User: The target is a HicB family antitoxin from a Lachnospiraceae type II toxin-antitoxin system, and the binder is a nanobody.

Target sequence: MEKGNCYIYPAILTYEPQQEISVVFPDLNCATSGVDEKDAINSARELLECVLCGLKADNEDIPKPTNISDIKLKSNEKAVLIDFKC

Starting nanobody: QVQLVESGGGLVQAGGSLRLSCTASGYIDEILRMAWYRQAPGKERELVAAIRINGETEYADSVKGRFTISRDNTKNTVSLQMDSLKPEDTAVYYCNALIFNREIYIAEKFWGQGTQVTVSS

Modelled complex:
């Protein structure tokens, strides 16, 4: 019986004028968006869950998260940590 | 091309009920979440209720106990049963879906055109 695990991945939010906030997970090569920061983070969490559950169901290796301090950001980008079942 | 079509809005007296429906059509891999938002004149759009693919629901505090969200995955349809309606529930109600496309690994949001709900006192 496995205990629930806490999965934490960095996501990059990109802010563009008059556009939704784009969200990318560099380690999982997947993306989503939100109308504001709260919505973007919520959408990112749902995407993270879906991708990780799919990898586990397929018995595939789960990529290691990049250290958030190692992510180089543009001036219109913000890095946030997104967690699943913590 | 994904489209969301809402139905069920209208005029109702306070204390009455309405049922909203929204159907997603087009190319759809996996709907992660379906939701209803509402926007009254001069106010910001707010979440009313959401339902995830696993059946987990979320409600705004102002509608708990009065509204029930439900989902039929075989028809890609979400419904909102609205009971004990109040004049402050008057708004345009928007259907929203977060849809994951496995081919490009993007989860994208789609919005309906909105349906008016008017609750008279």
């Amino acid at each position: 019986m496995e205990k629930g695990n806490c999965y934490i991945y960095p996501a990059i939010l990109t802010y563009e004028p008059q556009q939704e906030i784009s969200v990318v997970f560099p380690d999982l090569n997947c993306a989503t968006s939100g109308v504001d920061e709260k919505d973007a983070i919520n959408s990112a969490r749902e995407l993270l869950e879906c991708v990780l559950c799919g990898l586990k169901a397929d018995n595939e290796d789960i990529p290691k998260p990049t250290n958030i301090s190692d992510i180089k950001l543009k001036s219109n980008e913000k890095a946030v940590l997104i967690d699943f079942k913590c | 091309q994904v489209q969301l079509v809402e139905s069920g809005g209208g005029l109702v007296q306070a204390g009455g009920s309405l049922r909203l429906s929204c159907t997603a059509s087009g190319y759809i891999d996996e709907i992660l979440r379906m939701a209803w938002y509402r926007q009254a004149p001069g106010k910001e759009r707010e979440l009313v209720a959401a339902i995830r693919i696993n059946g987990e629901t979320e409600y705004a505090d102002s509608v708990k106990g009065r509204f029930t969200i439900s989902r039929d995955n075989t028809k890609n349809t979400v419904s909102l049963q609205m009971d004990s309606l109040k004049p402050e529930d008057t708004a345009v109600y928007y259907c929203n879906a977060l849809i994951f496309n496995r081919e490009i690994y993007i989860a994208e949001k789609f919005w309906g055109q909105g349906t008016q709900v008017t609750v008279s006192s």

How does it sit?

Advisor: Every structure and binding verdict here comes from computation, not experiment. Numbering is sequential, with no antibody scheme.

In CDR3, Tyr105 and Ala107 form backbone hydrogen bonds with Ala31 on a target strand, while Phe100 covers the target's helical Leu47, Cys50 and Val51. The binder's Arg33, Arg52 and Lys109 form salt bridges among the target's acidic Asp39, Glu46 and Glu49.

User: In the first round, what does Y105R do to predicted affinity?

Advisor: Raises it greatly, making this the incumbent. Tyr105 lies against the target's Cys30 and Val51. Arginine gives up Val51 but keeps Cys30 and the Ala31 bond, and hydrogen-bonds to the target's backbone at Leu28 and Asn29. Its long reach and donor-rich tip probably explain the gain. The binder's Glu30 also meets the target's Cys50.

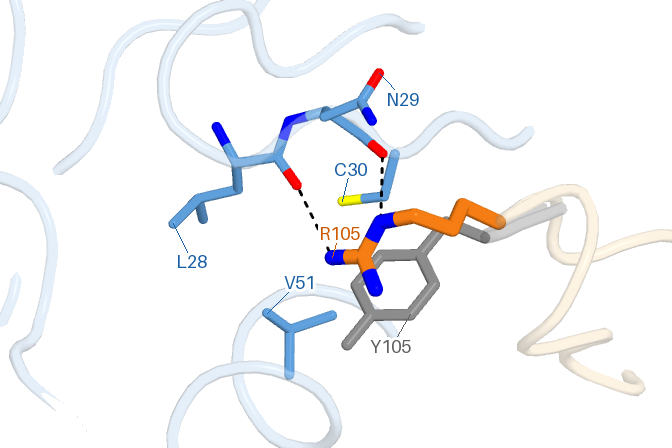
Y105R, with the old side chain gray, the new one orange, and target Leu28, Asn29, Cys30 and Val51 blue. Dashes in these pictures mark polar contacts in a single prediction; only those that persist from model to model count as bonds in the text.

User: Is predicted binding better after R102Y with A107I, or not?

Advisor: Not. It's far worse, with no reliable placement. In the incumbent, Arg102 only grazes the target's Cys50, while Ala107 bonds to the strand at Ala31 and Thr32. Branched isoleucine may crowd that pairing, but the changes can't be separated.

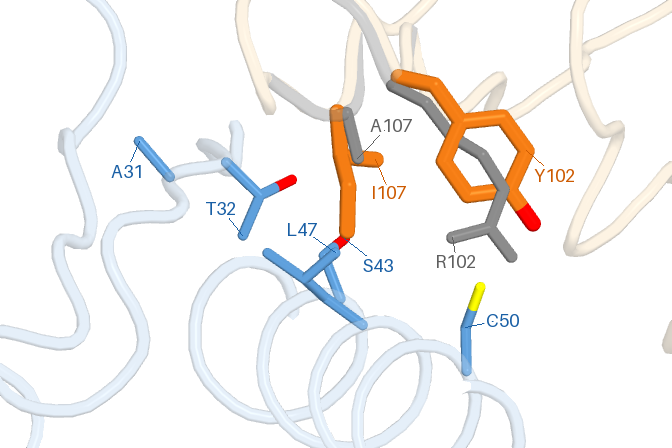
R102Y and A107I overlaid on the incumbent's pose, near target Ala31, Thr32, Leu47 and Cys50.

User: Does predicted binding survive A107F intact?

Advisor: No, it weakens drastically, and the model cannot settle on a complex. Alanine's methyl apparently lets the backbone approach the target's strand, leaving too little room for a ring.

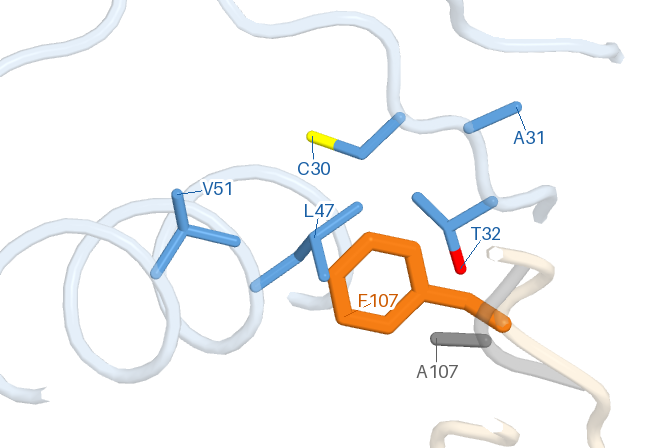
A107F overlaid on the incumbent's pose, near target Ala31, Thr32 and Leu47.

User: What does L32F do to modelled affinity?

Advisor: Reduces it. Leu32, in CDR1, rests against the target's Glu46, Leu47 and Cys50; phenylalanine loses Glu46. The binder's Glu30 and Phe100 also leave the target's Cys50 and Val51, respectively, suggesting that the ring disturbs neighboring packing.

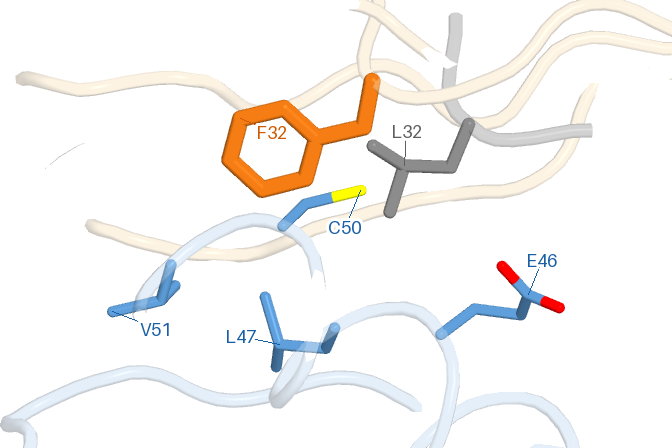
L32F beside target Glu46, Leu47, Cys50 and Val51.

User: Is computed binding better after E30K with K109H?

Advisor: Not better; about the same, so neither is kept. Lys30 touches the target's Cys50 as glutamate does. His109 trades lysine's salt bridge with the target's Asp39 for hydrogen bonds to its Ser43 and Ser33 backbone. The binder's Arg33 picks up Asp39, perhaps compensating.

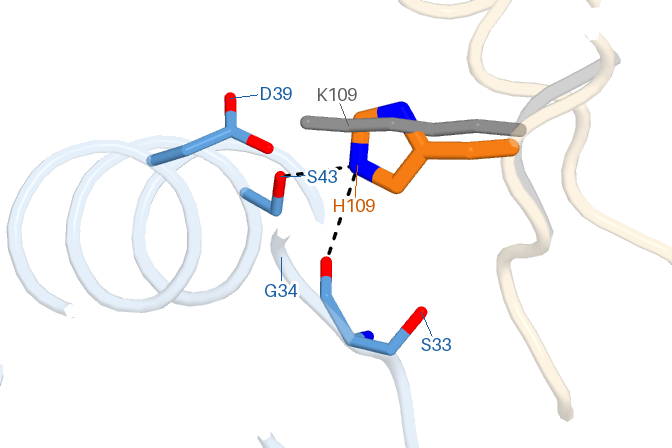
K109H near target Ser33, Asp39 and Ser43.

User: Does modelled binding survive A107L with K109L?

Advisor: No, it falls sharply, leaving no trustworthy pose. Leu107 adds bulk at the strand pairing, and Leu109 cannot form a salt bridge with the target's Asp39. Either could be responsible.

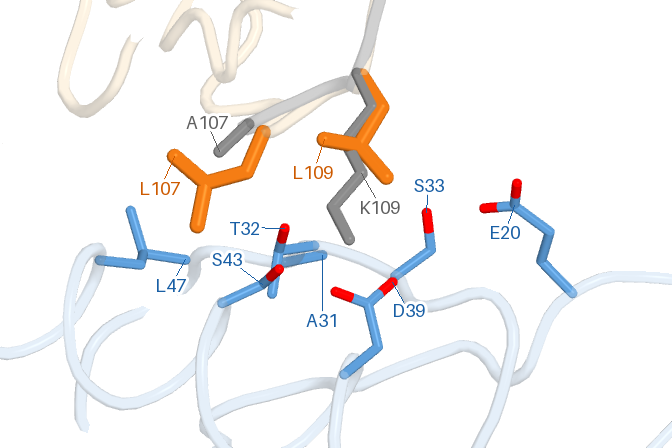
A107L and K109L overlaid on the incumbent's pose, near target Ala31, Thr32 and Asp39.

User: What does R105F do to expected affinity?

Advisor: Reduces it. Phenylalanine keeps contact with the target's Cys30 and the backbone bond to Ala31, but cannot hydrogen-bond to Leu28 or Asn29. This supports the idea that arginine's polar tip matters.

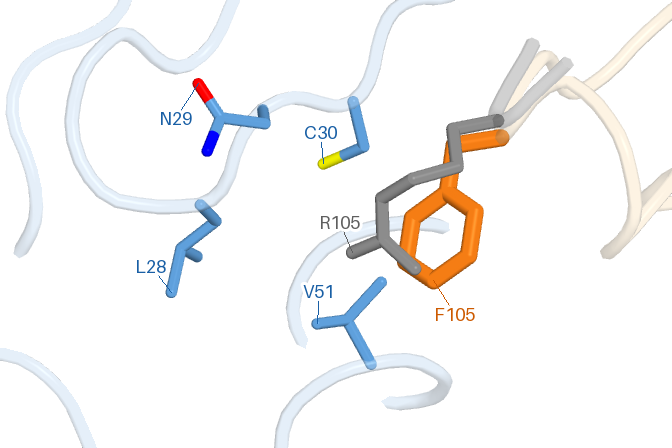
R105F beside target Leu28, Asn29 and Cys30.

User: Is predicted binding better after N54R, or not?

Advisor: Essentially unchanged, and the incumbent stays. Asn54, in CDR2, merely brushes the target's Glu49; arginine brushes that and Cys53 without forming a salt bridge. Positive charge at this fringe seems to add little.

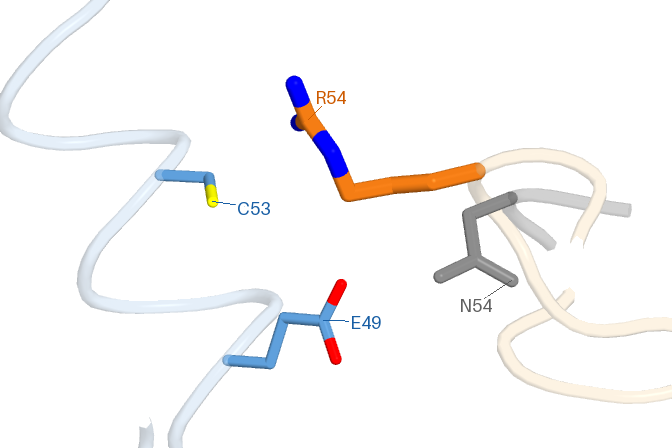
N54R near target Glu49 and Cys53.

User: Does computed binding survive R52K intact?

Advisor: Yes, about intact, though the change isn't adopted. Like Arg52, lysine lies against the target's Glu46 and pairs with Glu49. It adds a salt bridge to Glu46, while the binder's Glu30 loses the target's Cys50. Either positive side chain seems to serve in this pose.

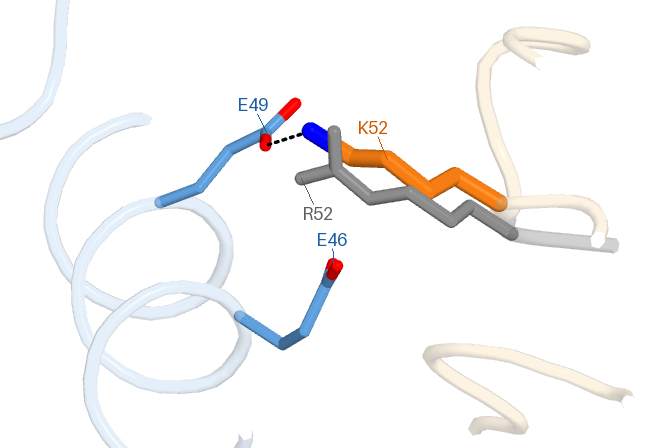
R52K beside target Glu46 and Glu49.

User: What do L32M and R105I do to predicted affinity?

Advisor: Reduce it severely; no dependable complex emerges. Isoleucine cannot make arginine's hydrogen bonds to the target's Leu28 and Asn29, and methionine may fit the helix differently from Leu32. Their shares are unknown.

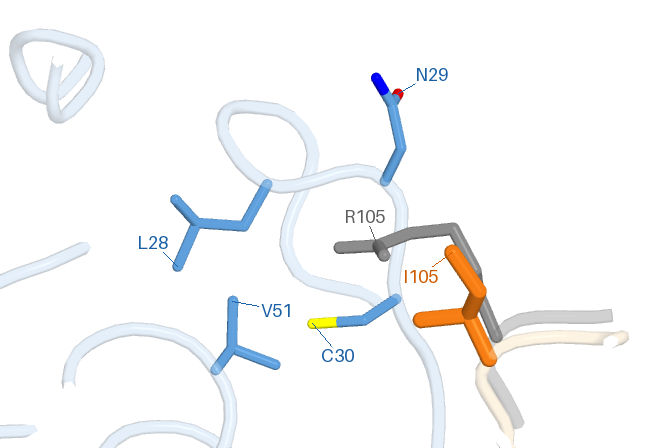
R105I near target Leu28, Asn29, Cys30 and Val51.

User: Is modelled binding better after A107K?

Advisor: No, far worse, without a credible pose. Flexible, charged lysine fares as poorly as phenylalanine, which points to size as the problem beside the target's Ala31 and Thr32.

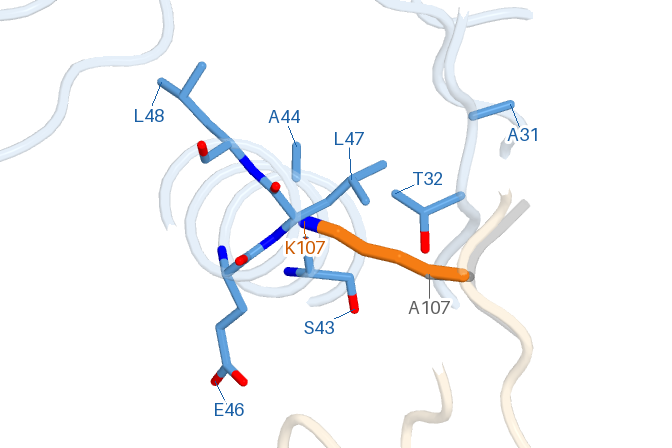
A107K overlaid on the incumbent's pose, near target Ala31, Thr32, Ser43 and Leu47.

User: Does predicted binding survive E30K with F100L?

Advisor: No, it drops steeply and the placement becomes uncertain. Leucine may cover the target's Leu47, Cys50 and Val51 less fully than Phe100 does. Lys30 is tolerated alongside His109, so suspicion falls on Leu100, though this round doesn't isolate it.

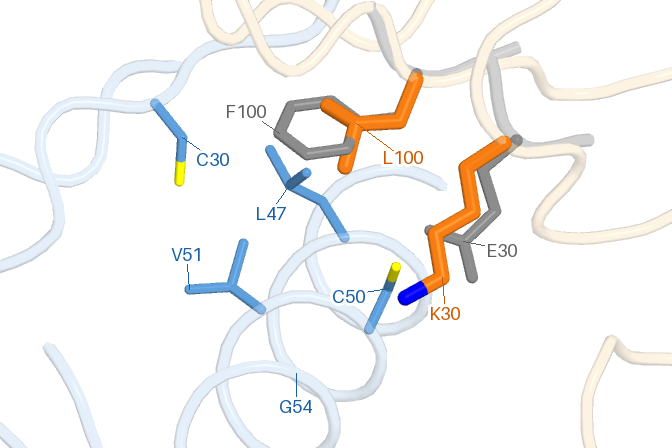
F100L and E30K near target Leu47, Cys50 and Val51.

User: What do R105Q and A107N do to computed affinity?

Advisor: Reduce it greatly, with no convincing docked arrangement. Glutamine is shorter than arginine and may miss the target's Leu28 backbone, while asparagine enlarges position 107. Both could disturb the pairing with the target's Ala31.

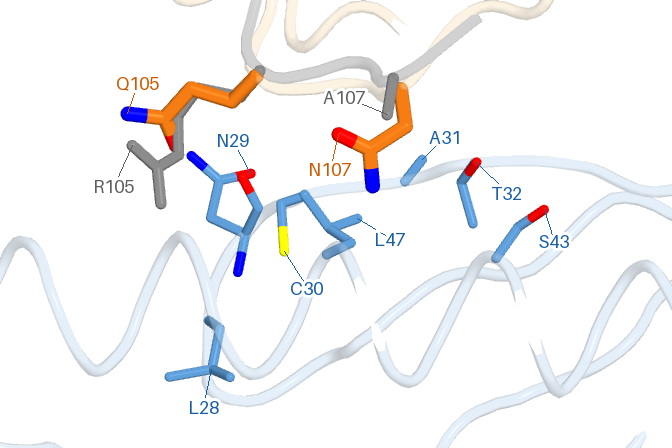
R105Q and A107N overlaid on the incumbent's pose, near target Leu28, Asn29, Ala31 and Thr32.

User: Is expected binding better after L32D with R105Y, or not?

Advisor: Not. It's far worse, and no pose is reliable. Restoring tyrosine forfeits arginine's hydrogen bonds, yet the starting design docks with Tyr105. That implicates Asp32 too, plausibly because it puts negative charge by the target's Glu46 and hydrophobic Leu47.

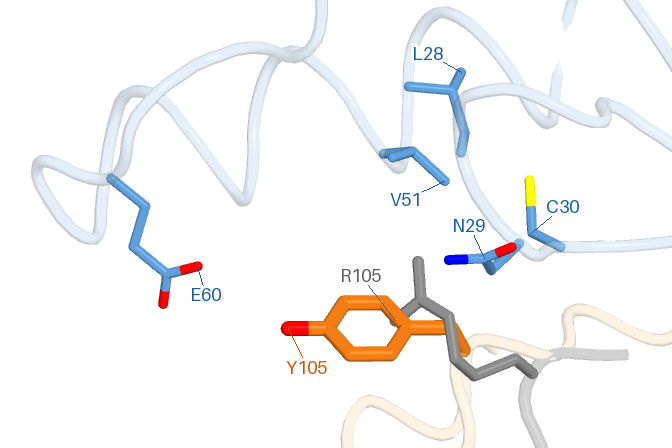
R105Y near target Leu28, Asn29, Cys30 and Val51.

User: Does modelled binding survive F100M intact?

Advisor: No, it weakens. Methionine keeps the target's Leu47 and Cys50 but misses Val51, and the binder's Glu30 loses Cys50. A broad ring seems to cover this hydrophobic patch better than a slender chain.

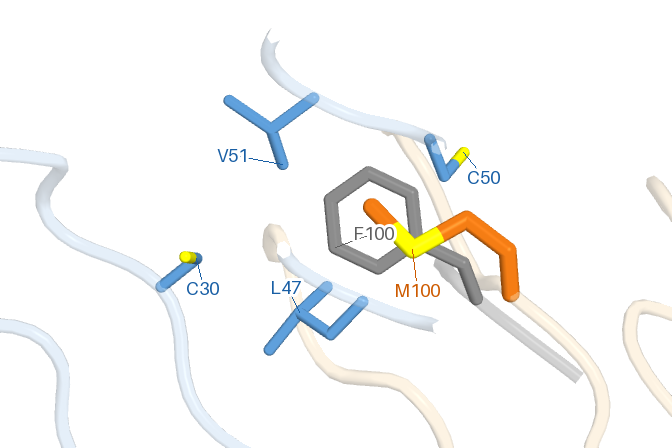
F100M beside target Leu47, Cys50 and Val51.

User: What do E30K and L98R do to predicted affinity?

Advisor: Raise it greatly, and both enter the new incumbent. Leu98, in CDR3, rests against the target's Ser43 and Glu46. Arg98 forms a salt bridge with the target's Asp39 and hydrogen-bonds to its Ser43 and Ser33 backbone. Lys30 only skims the target's Cys50.

The pose shifts. The binder's Arg52 leaves the target's Glu49 and engages Asp39, Asn42 and Ser43, while the binder's Leu32 loses Cys50. Arginine looks well suited to this acidic, polar surface, but neither change is tested alone, so the credit belongs to the pair.

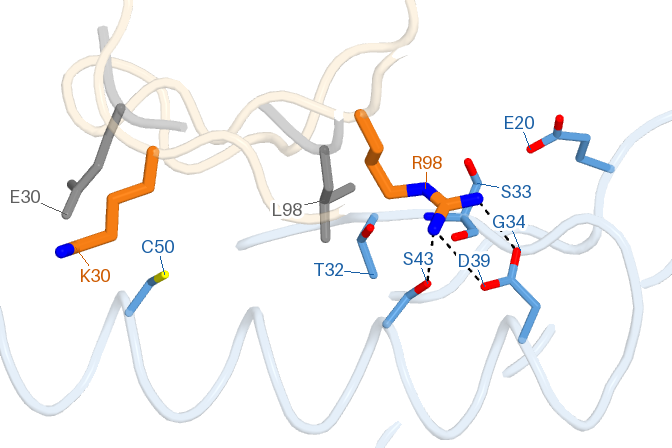
L98R and E30K near target Ser33, Asp39, Ser43 and Cys50.

User: Is computed binding better after R33A with I106A?

Advisor: No, far worse. Ala33 loses arginine's salt bridge with the target's Asp39, although Ala106 sits more snugly against the target's Ala31 than isoleucine does. The binder's Arg52 also lets go of Asp39 and Ser43, and new contacts elsewhere don't compensate. Disrupted charge pairing is a plausible cause, but Ala106 may contribute.

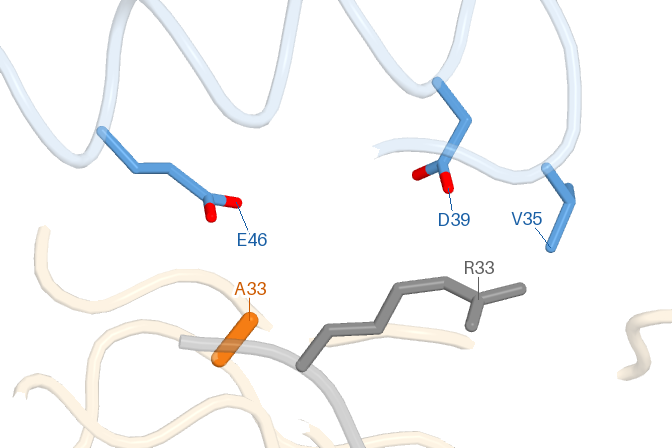
R33A near target Val35, Asp39 and Glu46.

User: Does predicted binding survive R52D with K109H?

Advisor: No, it weakens greatly. Arg52 now pairs with the target's Asp39 and Glu46, whereas aspartate holds no lasting contact, perhaps through repulsion. Lys109 pairs with the target's Glu20 in this pose, and histidine only grazes it. The binder's Phe100 and Arg105 also lose the target's Val51. Histidine's earlier tolerance, in another pose, doesn't clear it here.

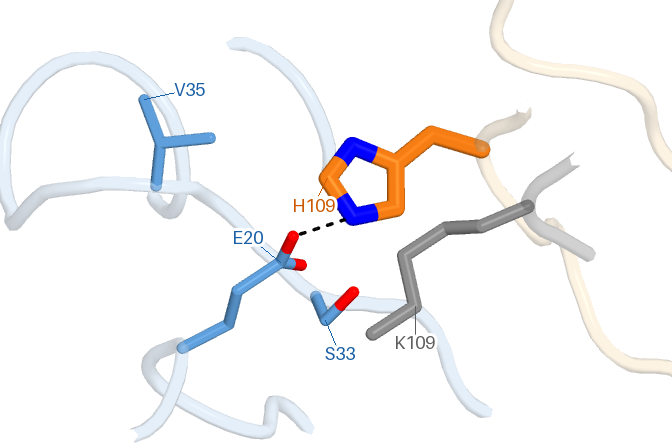
K109H near target Glu20, Ser33 and Val35.

User: What does K109D do to modelled affinity?

Advisor: Reduces it sharply. The salt bridge with Glu20, in a target loop, gives way to neighboring negative charges that probably repel. The binder's Arg105 also loses the target's Val51.

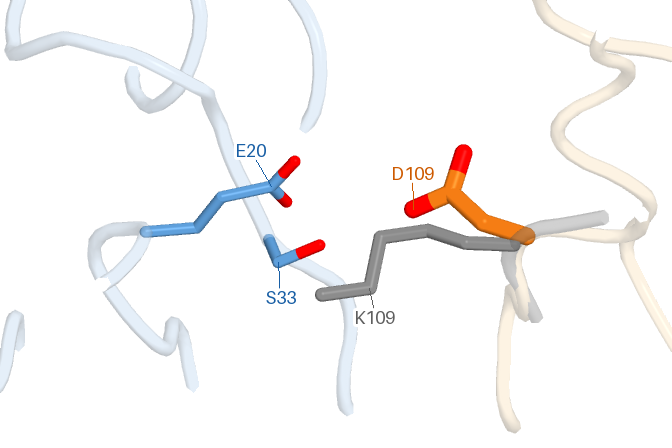
K109D near target Glu20 and Ser33.

User: Which design comes out best overall?

Advisor: The one carrying E30K, L98R and Y105R. It is predicted to bind far better than the start, with a confidently modelled interface.

Final sequence: QVQLVESGGGLVQAGGSLRLSCTASGYIDKILRMAWYRQAPGKERELVAAIRINGETEYADSVKGRFTISRDNTKNTVSLQMDSLKPEDTAVYYCNARIFNREIRIAEKFWGQGTQVTVSS

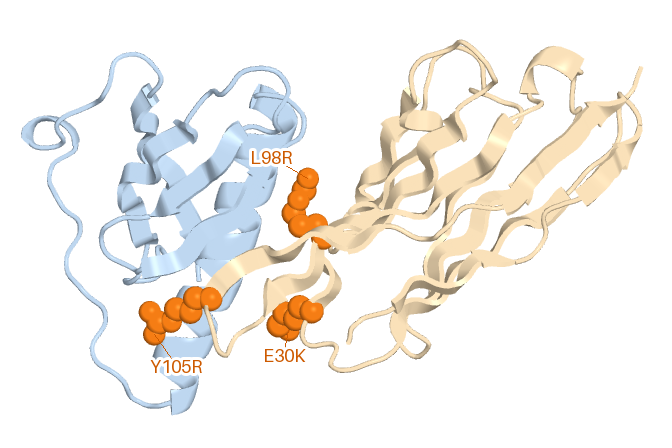
The final complex, with the target pale blue, the binder pale orange and side chains differing from the start as orange spheres.

User: What does this target want from a binder?

Advisor: The predictions favor CDR3 pairing with the target's strand at Ala31, with small alanine at binder position 107 and arginine at 105 reaching the target's Leu28 backbone. They favor phenylalanine at 100 over the target's Leu47, Cys50 and Val51, with leucine at 32 against the same helix.

They also favor positive charge facing the target's acids: the binder's Arg33, Arg52 and Arg98 around Asp39, Arg52 also at Glu46, and Lys109 at Glu20. The binder's Arg102 pairs with the target's Asp58, though its contribution is never isolated, and Lys30 comes along without a clear contact role.

They disfavor anything larger than alanine at 107, an aromatic ring at 32 or 105, slimmer replacements for Phe100, and aspartate at 32, 109 or probably 52.